# Editing a helical minibinder against Protein C10

The starting design was a 63-residue minibinder that laid two helices against a largely helical surface of the eukaryotic Protein C10.

Target sequence: MAAPNMFAAAGPAVELSLDQAKAAVTKMTDLLEAPENVALLDKAKATAGEDVMQYMMVVLPTACQILAPCLAEFGFSPDQAGAMGLLQALEKHKTDPEIEAKGRSLKSKFIPENLAPMLQSMMGMGAPGM

Starting design: DEEIRELMRIFMKIARVVEELRRAREEGDEEAEDELEDMLLLEMLEFSRLLRRIIRKRRRRSQ

Modelled complex:
Amino acid sequence: MAAPNMFAAAGPAVELSLDQAKAAVTKMTDLLEAPENVALLDKAKATAGEDVMQYMMVVLPTACQILAPCLAEFGFSPDQAGAMGLLQALEKHKTDPEIEAKGRSLKSKFIPENLAPMLQSMMGMGAPGM
Amino acid sequence: DEEIRELMRIFMKIARVVEELRRAREEGDEEAEDELEDMLLLEMLEFSRLLRRIIRKRRRRSQ
Repeated sequence: MAAPNMFAAAGPAVELSLDQAKAAVTKMTDLLEAPENVALLDKAKATAGEDVMQYMMVVLPTACQILAPCLAEFGFSPDQAGAMGLLQALEKHKTDPEIEAKGRSLKSKFIPENLAPMLQSMMGMGAPGM
Repeated sequence: DEEIRELMRIFMKIARVVEELRRAREEGDEEAEDELEDMLLLEMLEFSRLLRRIIRKRRRRSQ
């Protein structure tokens, strides 16, 4: 197997046909909305609260674990690198209404509406010399 | 060490993207919101990936 690089998603990335992209967003939606997985994500989000570090340490790995079957099915590693690759592969299909709508819905599950608490959390960690 | 510095660099970039996203939402700039949300997710995934790799390396050395 070739030695994958982290920027495989930035260079020669896995490409999806439109039909594959539709199947992928449908599978991701089904996985993230399955009741047992909603419960896992809700628990992870409750653990992280407004702490951005806990969010990246707990919520994102939980999401990648939930999405692993989809990532693997479409040729991506079942981890954060694969999730990045899949997101980038879907970019070329954003003019499709189904992909655009489901993509927006998926992003809303992970990016909060109110960003002020996240910014406060980051200011406490990333402002040395205050 | 170099991996910790890279984590900090990504963290600071995430902070900037979050601030820009907040402003784009306040202004109703939907195109900027979409682009910044994509960038935010990708950077947070990269942070998560690198952190997990660092933790795995440290567990191996403790063996």

The binder's first helix set F11, I14, A15, V18 and L21 against a greasy target patch that included M56, L115 and M122. Its second helix ran from salt bridges with target K94 and K107, past target L87 and M84, to target Q80 and M57.

All structures and binding outcomes here were computed, and none was measured. Each candidate was compared with the baseline, the best design up to then, and its edits carried forward only if it replaced that baseline.

## 1. Positions 18, 37 and 48

Changing V to F at position 18, E to R at 37 and S to N at 48 ranked far worse. No reliable complex was predicted. Binder V18 had nestled against target L115, M118 and L119, and binder S48 had hydrogen-bonded to target M56 and Q80. Reversing the charge at 37 removed the acidic partner of target K107, but the blame could not be divided.

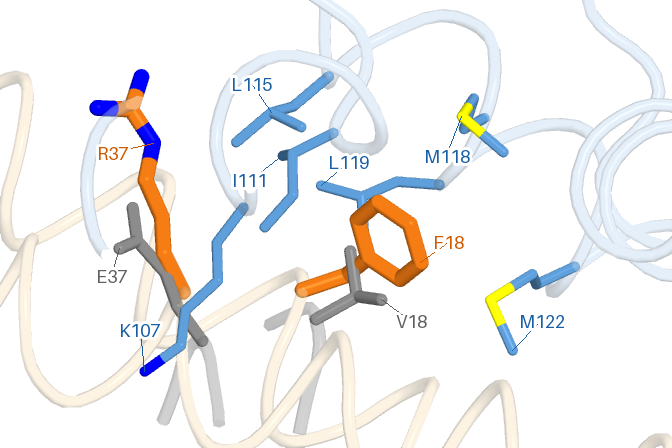
V to F at 18 and E to R at 37 near target K107, I111, L115 and L119, with old side chains gray, new ones orange and target residues blue. The close-ups each come from a single predicted structure, whose polar contacts are dashed; the text counts only contacts that most of the models share.

## 2. Positions 19, 34 and 45

With E to K at position 19, D to G at 34 and L to Y at 45, the candidate underperformed badly in silico. Binder K19 gained contact with target L119 and M130, but G34 gave up salt bridges to target K94 and K107. The tyrosine reached target L60 while losing leucine's contacts with A83 and M84, suggesting a poorer fit.

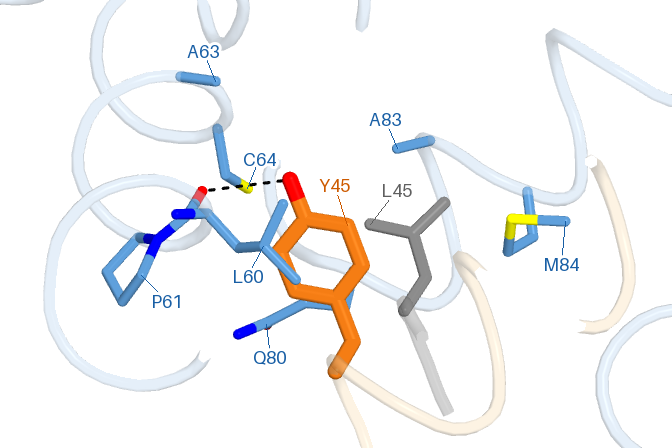
L to Y at 45, with target L60, Q80, A83 and M84.

## 3. Positions 38, 46 and 52

The edits D to N at position 38, E to A at 46 and R to L at 52 ranked better and together formed the new baseline. Binder D38 had bridged to target K94 and K107 but sat near the like-charged E91; neutral N38 rested against target L87. Binder A46 kept the contact with target M84, and L52 found target P61. Shedding charge beside nonpolar surface may have helped, even though binder E37 also lost its bridge to target K107.

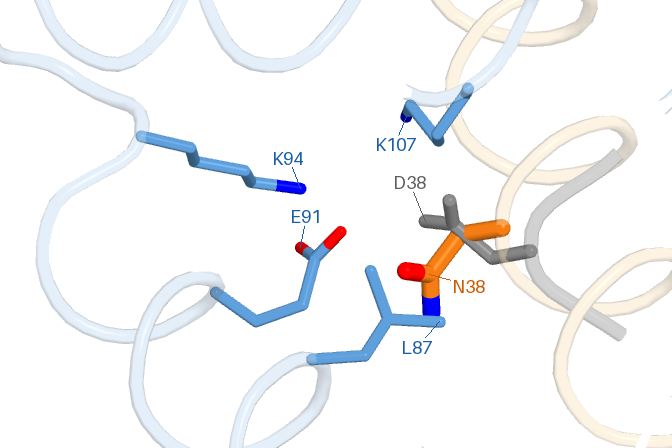
D to N at 38, with target L87, E91, K94 and K107.

## 4. Positions 11, 12 and 45

Combining F to T at position 11, M to L at 12 and L to R at 45 was far inferior by the score. The binder's placement became uncertain. Its F11 had touched target V52, L119, M122 and M123, and its M12 had also met M123. Losing that ring, or putting a charge beside target A83 and M84, could each have been costly.

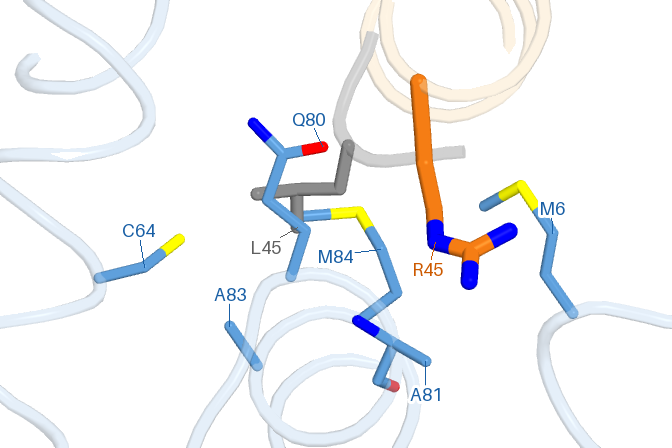
L to R at 45, with target Q80, A83 and M84.

## 5. Positions 14, 42 and 43

A candidate with I to V at position 14, L to M at 42 and E to N at 43 ranked about level, leaving the baseline in place. Binder V14 traded target L119 for M122, and the methionine at 42 kept leucine's partners, target M84, L87 and Q88. Neither residue at 43 engaged the target consistently.

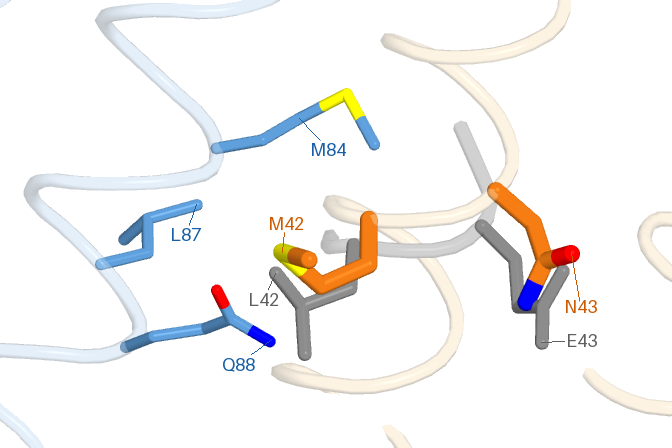
L to M at 42 and E to N at 43, with target M84, L87 and Q88.

## 6. Positions 45, 49 and 52

Introducing L to P at position 45, R to H at 49 and L to N at 52 ranked far worse. The model found no dependable arrangement. The original residues had covered target P61, Q80, A81, A83 and M84. Proline lacks the backbone hydrogen that a helix needs, so it plausibly disturbed this stretch.

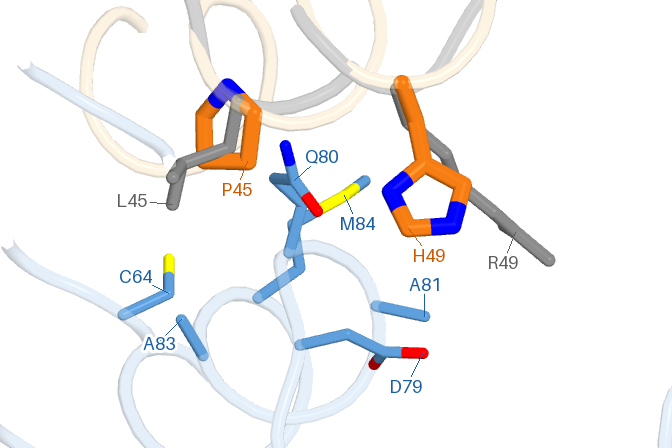
L to P at 45 and R to H at 49, laid onto the baseline's pose, with target Q80, A81, A83 and M84.

## 7. Positions 37, 45 and 46

The set of E to W at position 37, L to I at 45 and A to V at 46 heavily underperformed in silico. No trustworthy pose emerged. Binder E37 had touched target I111, while L45 and A46 shared target M84. Isoleucine and valine branch near the backbone and suit helices less well, a possible cost alongside tryptophan's bulk.

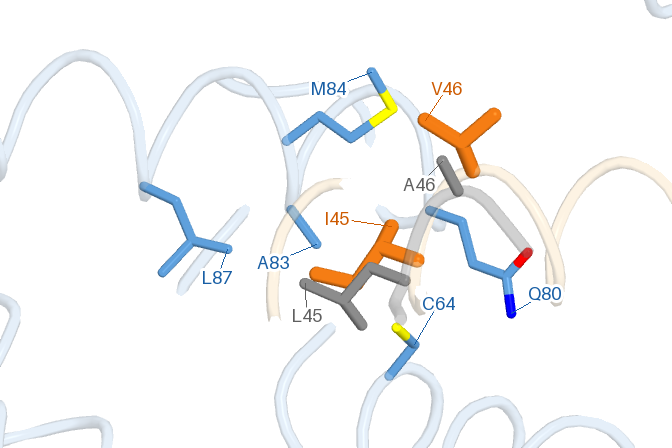
L to I at 45 and A to V at 46, with target Q80, A83 and M84.

## 8. Positions 38, 40 and 45

Making N to Y at position 38, L to F at 40 and L to M at 45 was inferior by the score. Binder Y38 added target Q88 and E91, F40 swapped target L115 for M118, and M45 extended to target L60 and C64. These broader contacts did not explain the decline.

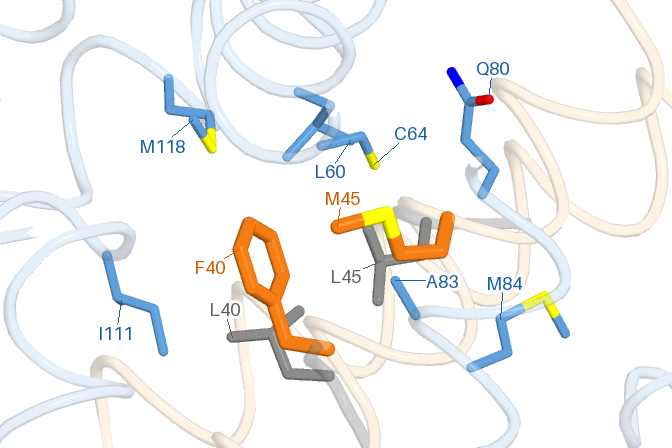
L to M at 45 and L to F at 40, with target L60, C64, M84, I111 and M118.

## 9. Position 42

On its own, L to M at position 42 ranked about the same, and the baseline stood. Both side chains lay against target M84, L87 and Q88, so this spot appeared to accept either mid-sized nonpolar residue.

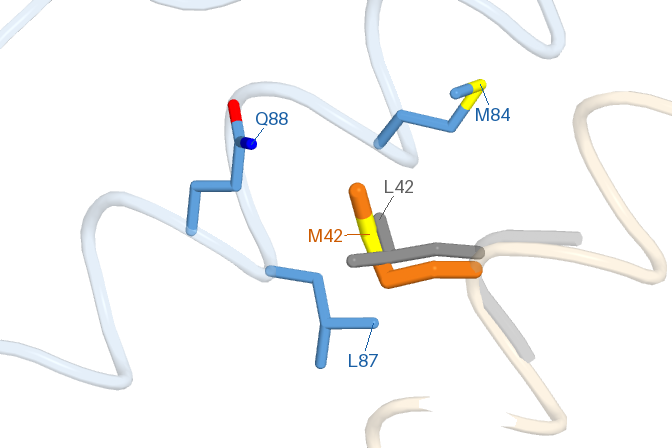
L to M at 42, with target M84, L87 and Q88.

## 10. Positions 45, 49 and 51

The candidate carrying L to A at position 45, R to Q at 49 and L to K at 51 ranked far worse. The binder shifted. Its A45 lost target Q80 and A83, its Q49 also lost Q80, and its K51 let go of target M53. Thinner coverage along the second helix was a likely cause.

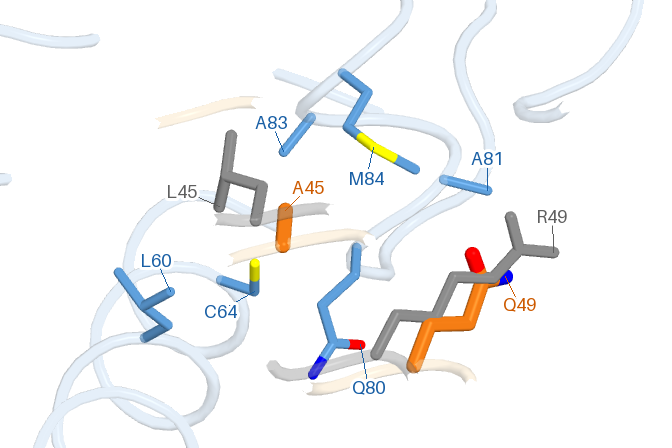
L to A at 45 and R to Q at 49, with target Q80, A81, A83 and M84.

## 11. Positions 14, 47 and 49

Together, I to V at position 14, F to L at 47 and R to P at 49 were much inferior by the score. Binder V14 still met target L119, but L47 lost target M53 and P49 lost target A81. Valine at 14 had been tolerated in candidate 5, which cast suspicion on the missing ring or the mid-helix proline.

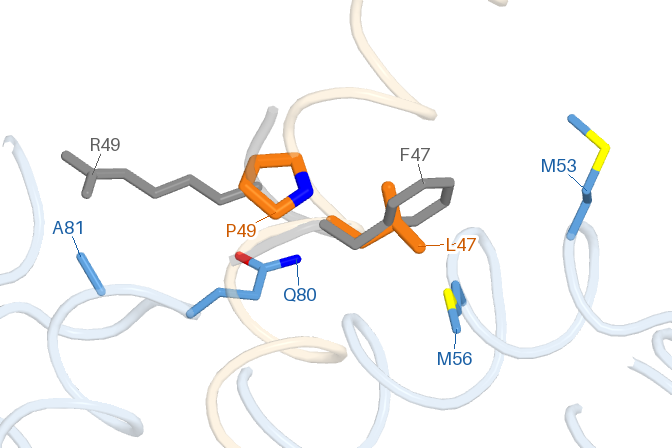
R to P at 49 and F to L at 47, with target M53, M56, Q80 and A81.

## 12. Position 41

The single edit L to I at position 41 was roughly even with the baseline and was not kept. Isoleucine held on to target L87 and K107 and exchanged F110 for I111, apparently a fair trade of nonpolar contacts.

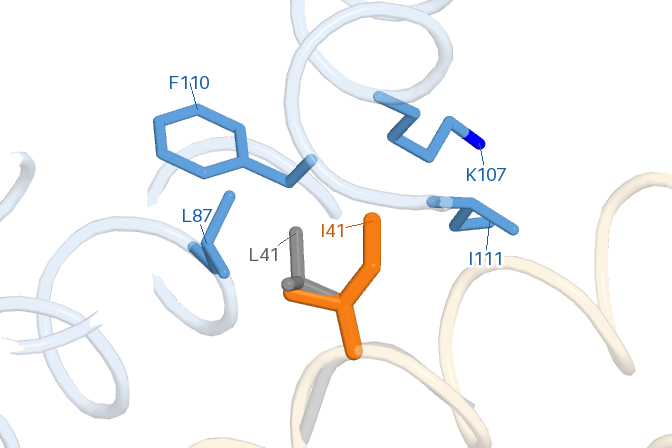
L to I at 41, with target L87, K107, F110 and I111.

## 13. Positions 15, 52 and 55

With A to G at position 15, L to F at 52 and I to V at 55, the design underperformed in silico. Binder F52 added target M57 to its contact with P61, but V55 fell out of steady reach of M57. Binder G15 lost target M123, and its flexibility may also have loosened the first helix.

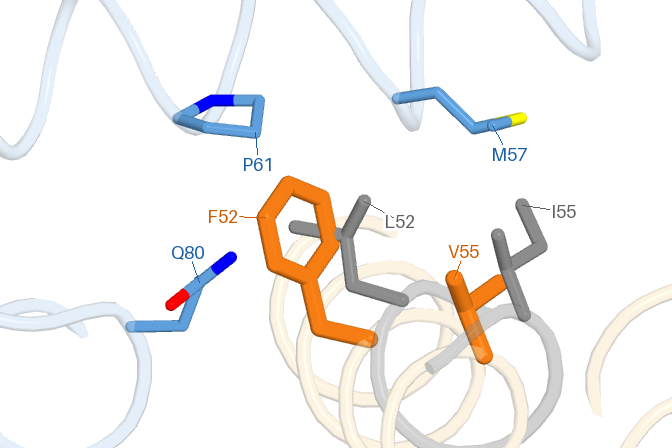
L to F at 52 and I to V at 55, with target M57 and P61.

## 14. Positions 18, 49 and 52

Substituting V to A at position 18, R to K at 49 and L to Q at 52 ranked worse. Binder K49 preserved arginine's contacts, and Q52 traded target P61 for a hydrogen bond to Q80. Binder A18 kept target L115 but lost A116 and L119, perhaps leaving the greasy patch underfilled.

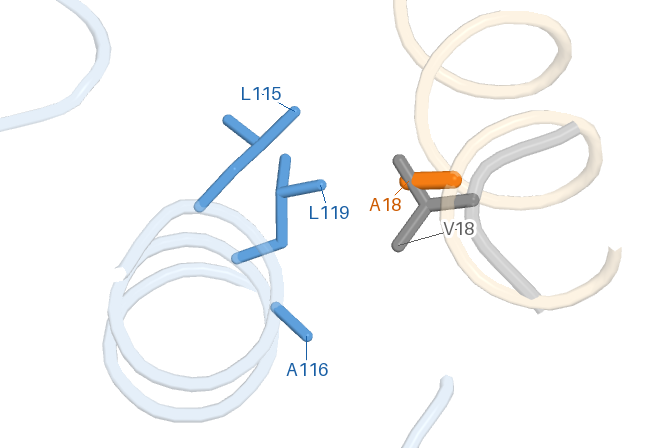
V to A at 18, with target L115, A116 and L119.

## 15. Position 48

The lone edit S to Q at position 48 was far inferior by the score. Serine had touched target L60 and hydrogen-bonded to both Q80 and the backbone of M56. Glutamine kept the Q80 bond but lost the backbone bond and L60, reaching target M57 and P61 instead. The site seemed too tight for a longer side chain.

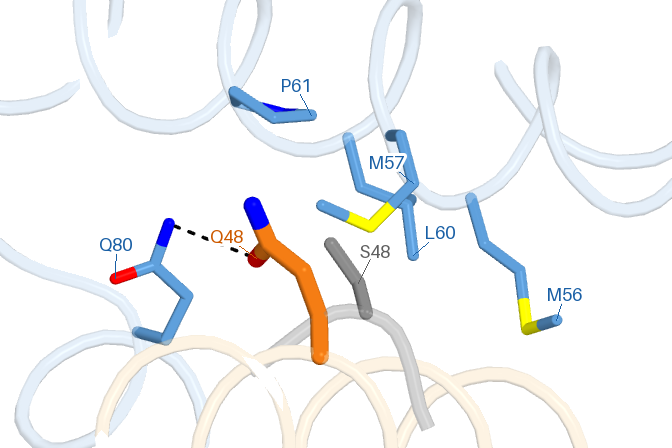
S to Q at 48, with target M56, M57, L60, P61 and Q80.

## 16. Positions 38, 42 and 48

Pairing N to W at position 38 with L to N at 42 and S to N at 48 ranked far worse. The binder moved, its W38 spreading from target M84 to K107 while N42 only grazed target M84 and Q88. Binder N48 kept both hydrogen bonds but lost target L60, so those bonds alone did not preserve the fit.

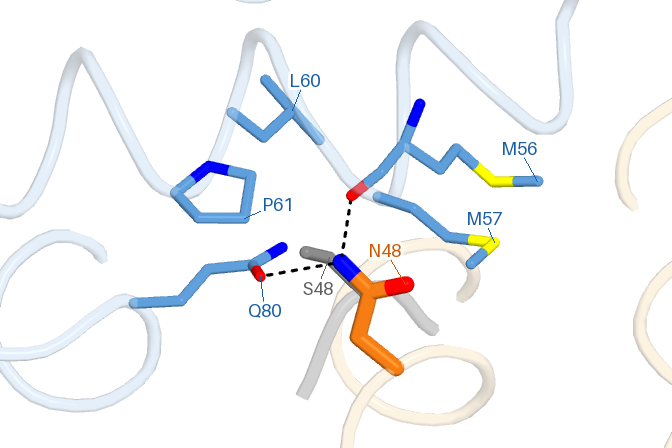
S to N at 48, with target M56, L60 and Q80.

## 17. Positions 35, 46 and 48

The edits E to Y at position 35, A to F at 46 and S to W at 48 underperformed by a wide margin in silico. Position 35 stayed clear of the target, and binder F46 merely brushed target M6, A9 and M84. Binder W48 reached target P61 and C64 but lost both hydrogen bonds. The pose changed, consistent with crowding.

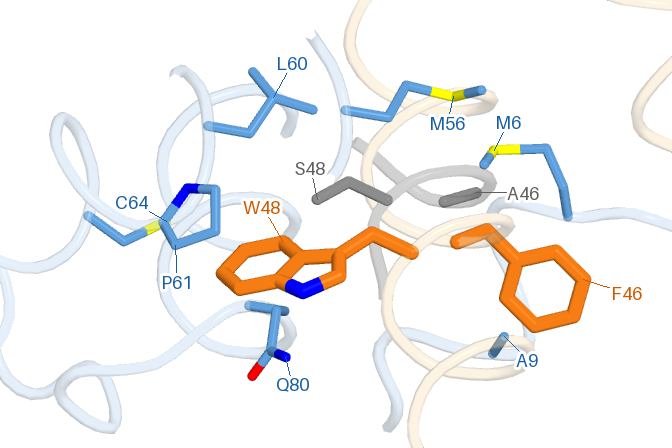
S to W at 48 and A to F at 46, with target M6, A9, L60, P61, C64 and Q80.

## 18. Position 52

By itself, L to G at position 52 ranked about the same, so the baseline remained. Glycine gave up target P61 at no clear cost, suggesting that leucine's contact there had contributed little to candidate 3's gain.

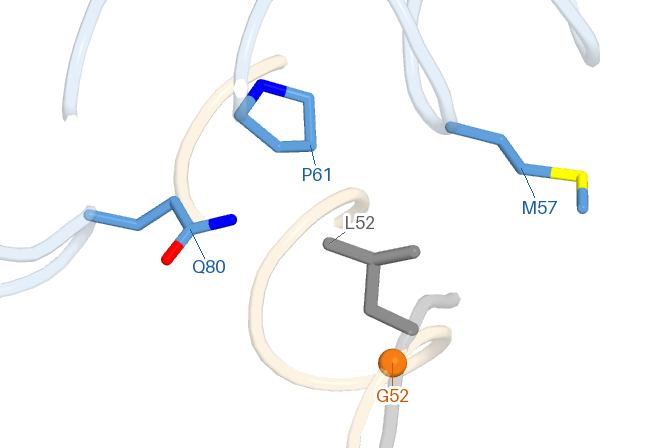
L to G at 52, with target M57, P61 and Q80.

## 19. Position 38

The edit N to V at position 38 outperformed the baseline in silico and replaced it. Valine kept the contact with target L87 and added E91, while binder F11 and I14 moved onto target M56. A compact nonpolar group probably suited the surface beside target L87 better than an amide did.

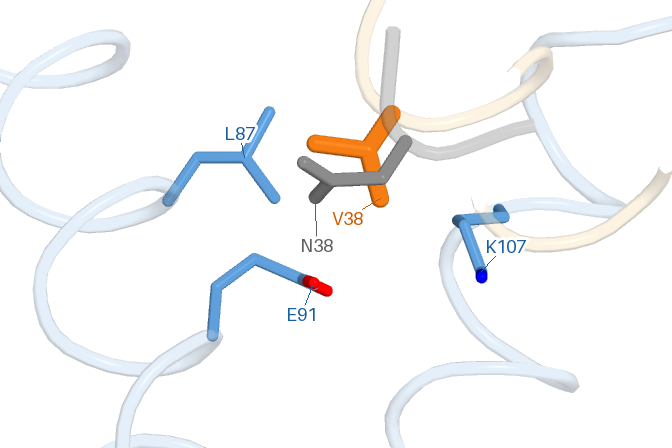
N to V at 38, with target L87, E91 and K107.

## The resulting design and what the target wanted

Candidate 19 was the best overall, ranking better than the start with a confidently predicted interface. It carried D to V at position 38, E to A at 46 and R to L at 52.

Final design: DEEIRELMRIFMKIARVVEELRRAREEGDEEAEDELEVMLLLEMLAFSRLLLRIIRKRRRRSQ

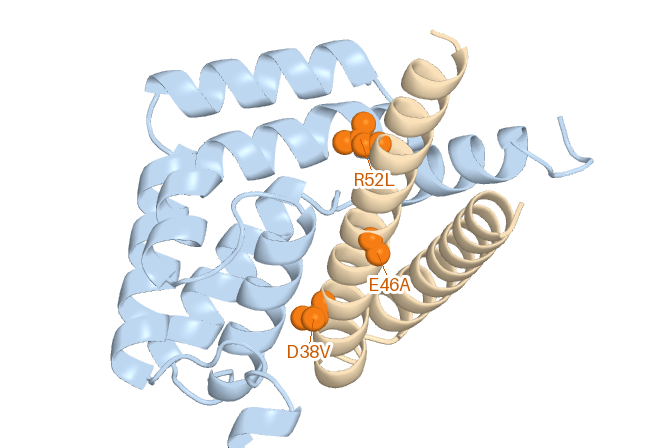
The whole final complex, with the target pale blue, the binder pale orange and side chains that differ from the start as orange spheres.

The predictions favored a mostly nonpolar interface. Binder F11, I14, V18 and F47 covered the target's methionine-rich patch, while L41, L42 and L45 lined the surface around target M84 and L87. Similar nonpolar residues were tolerated at 14, 41 and 42, and position 52 could lose its side chain.

The clearest preferences, each isolated by a single edit, were valine over asparagine at binder position 38 and serine over glutamine at 48. Every replacement of S48 was larger and ranked far worse. Leucine looked safest at 45, although its alternatives always came with other edits. With that same caveat, the predictions argued against large aromatics at 38, prolines within the second helix, and charged or polar residues in place of the binder's nonpolar contacts.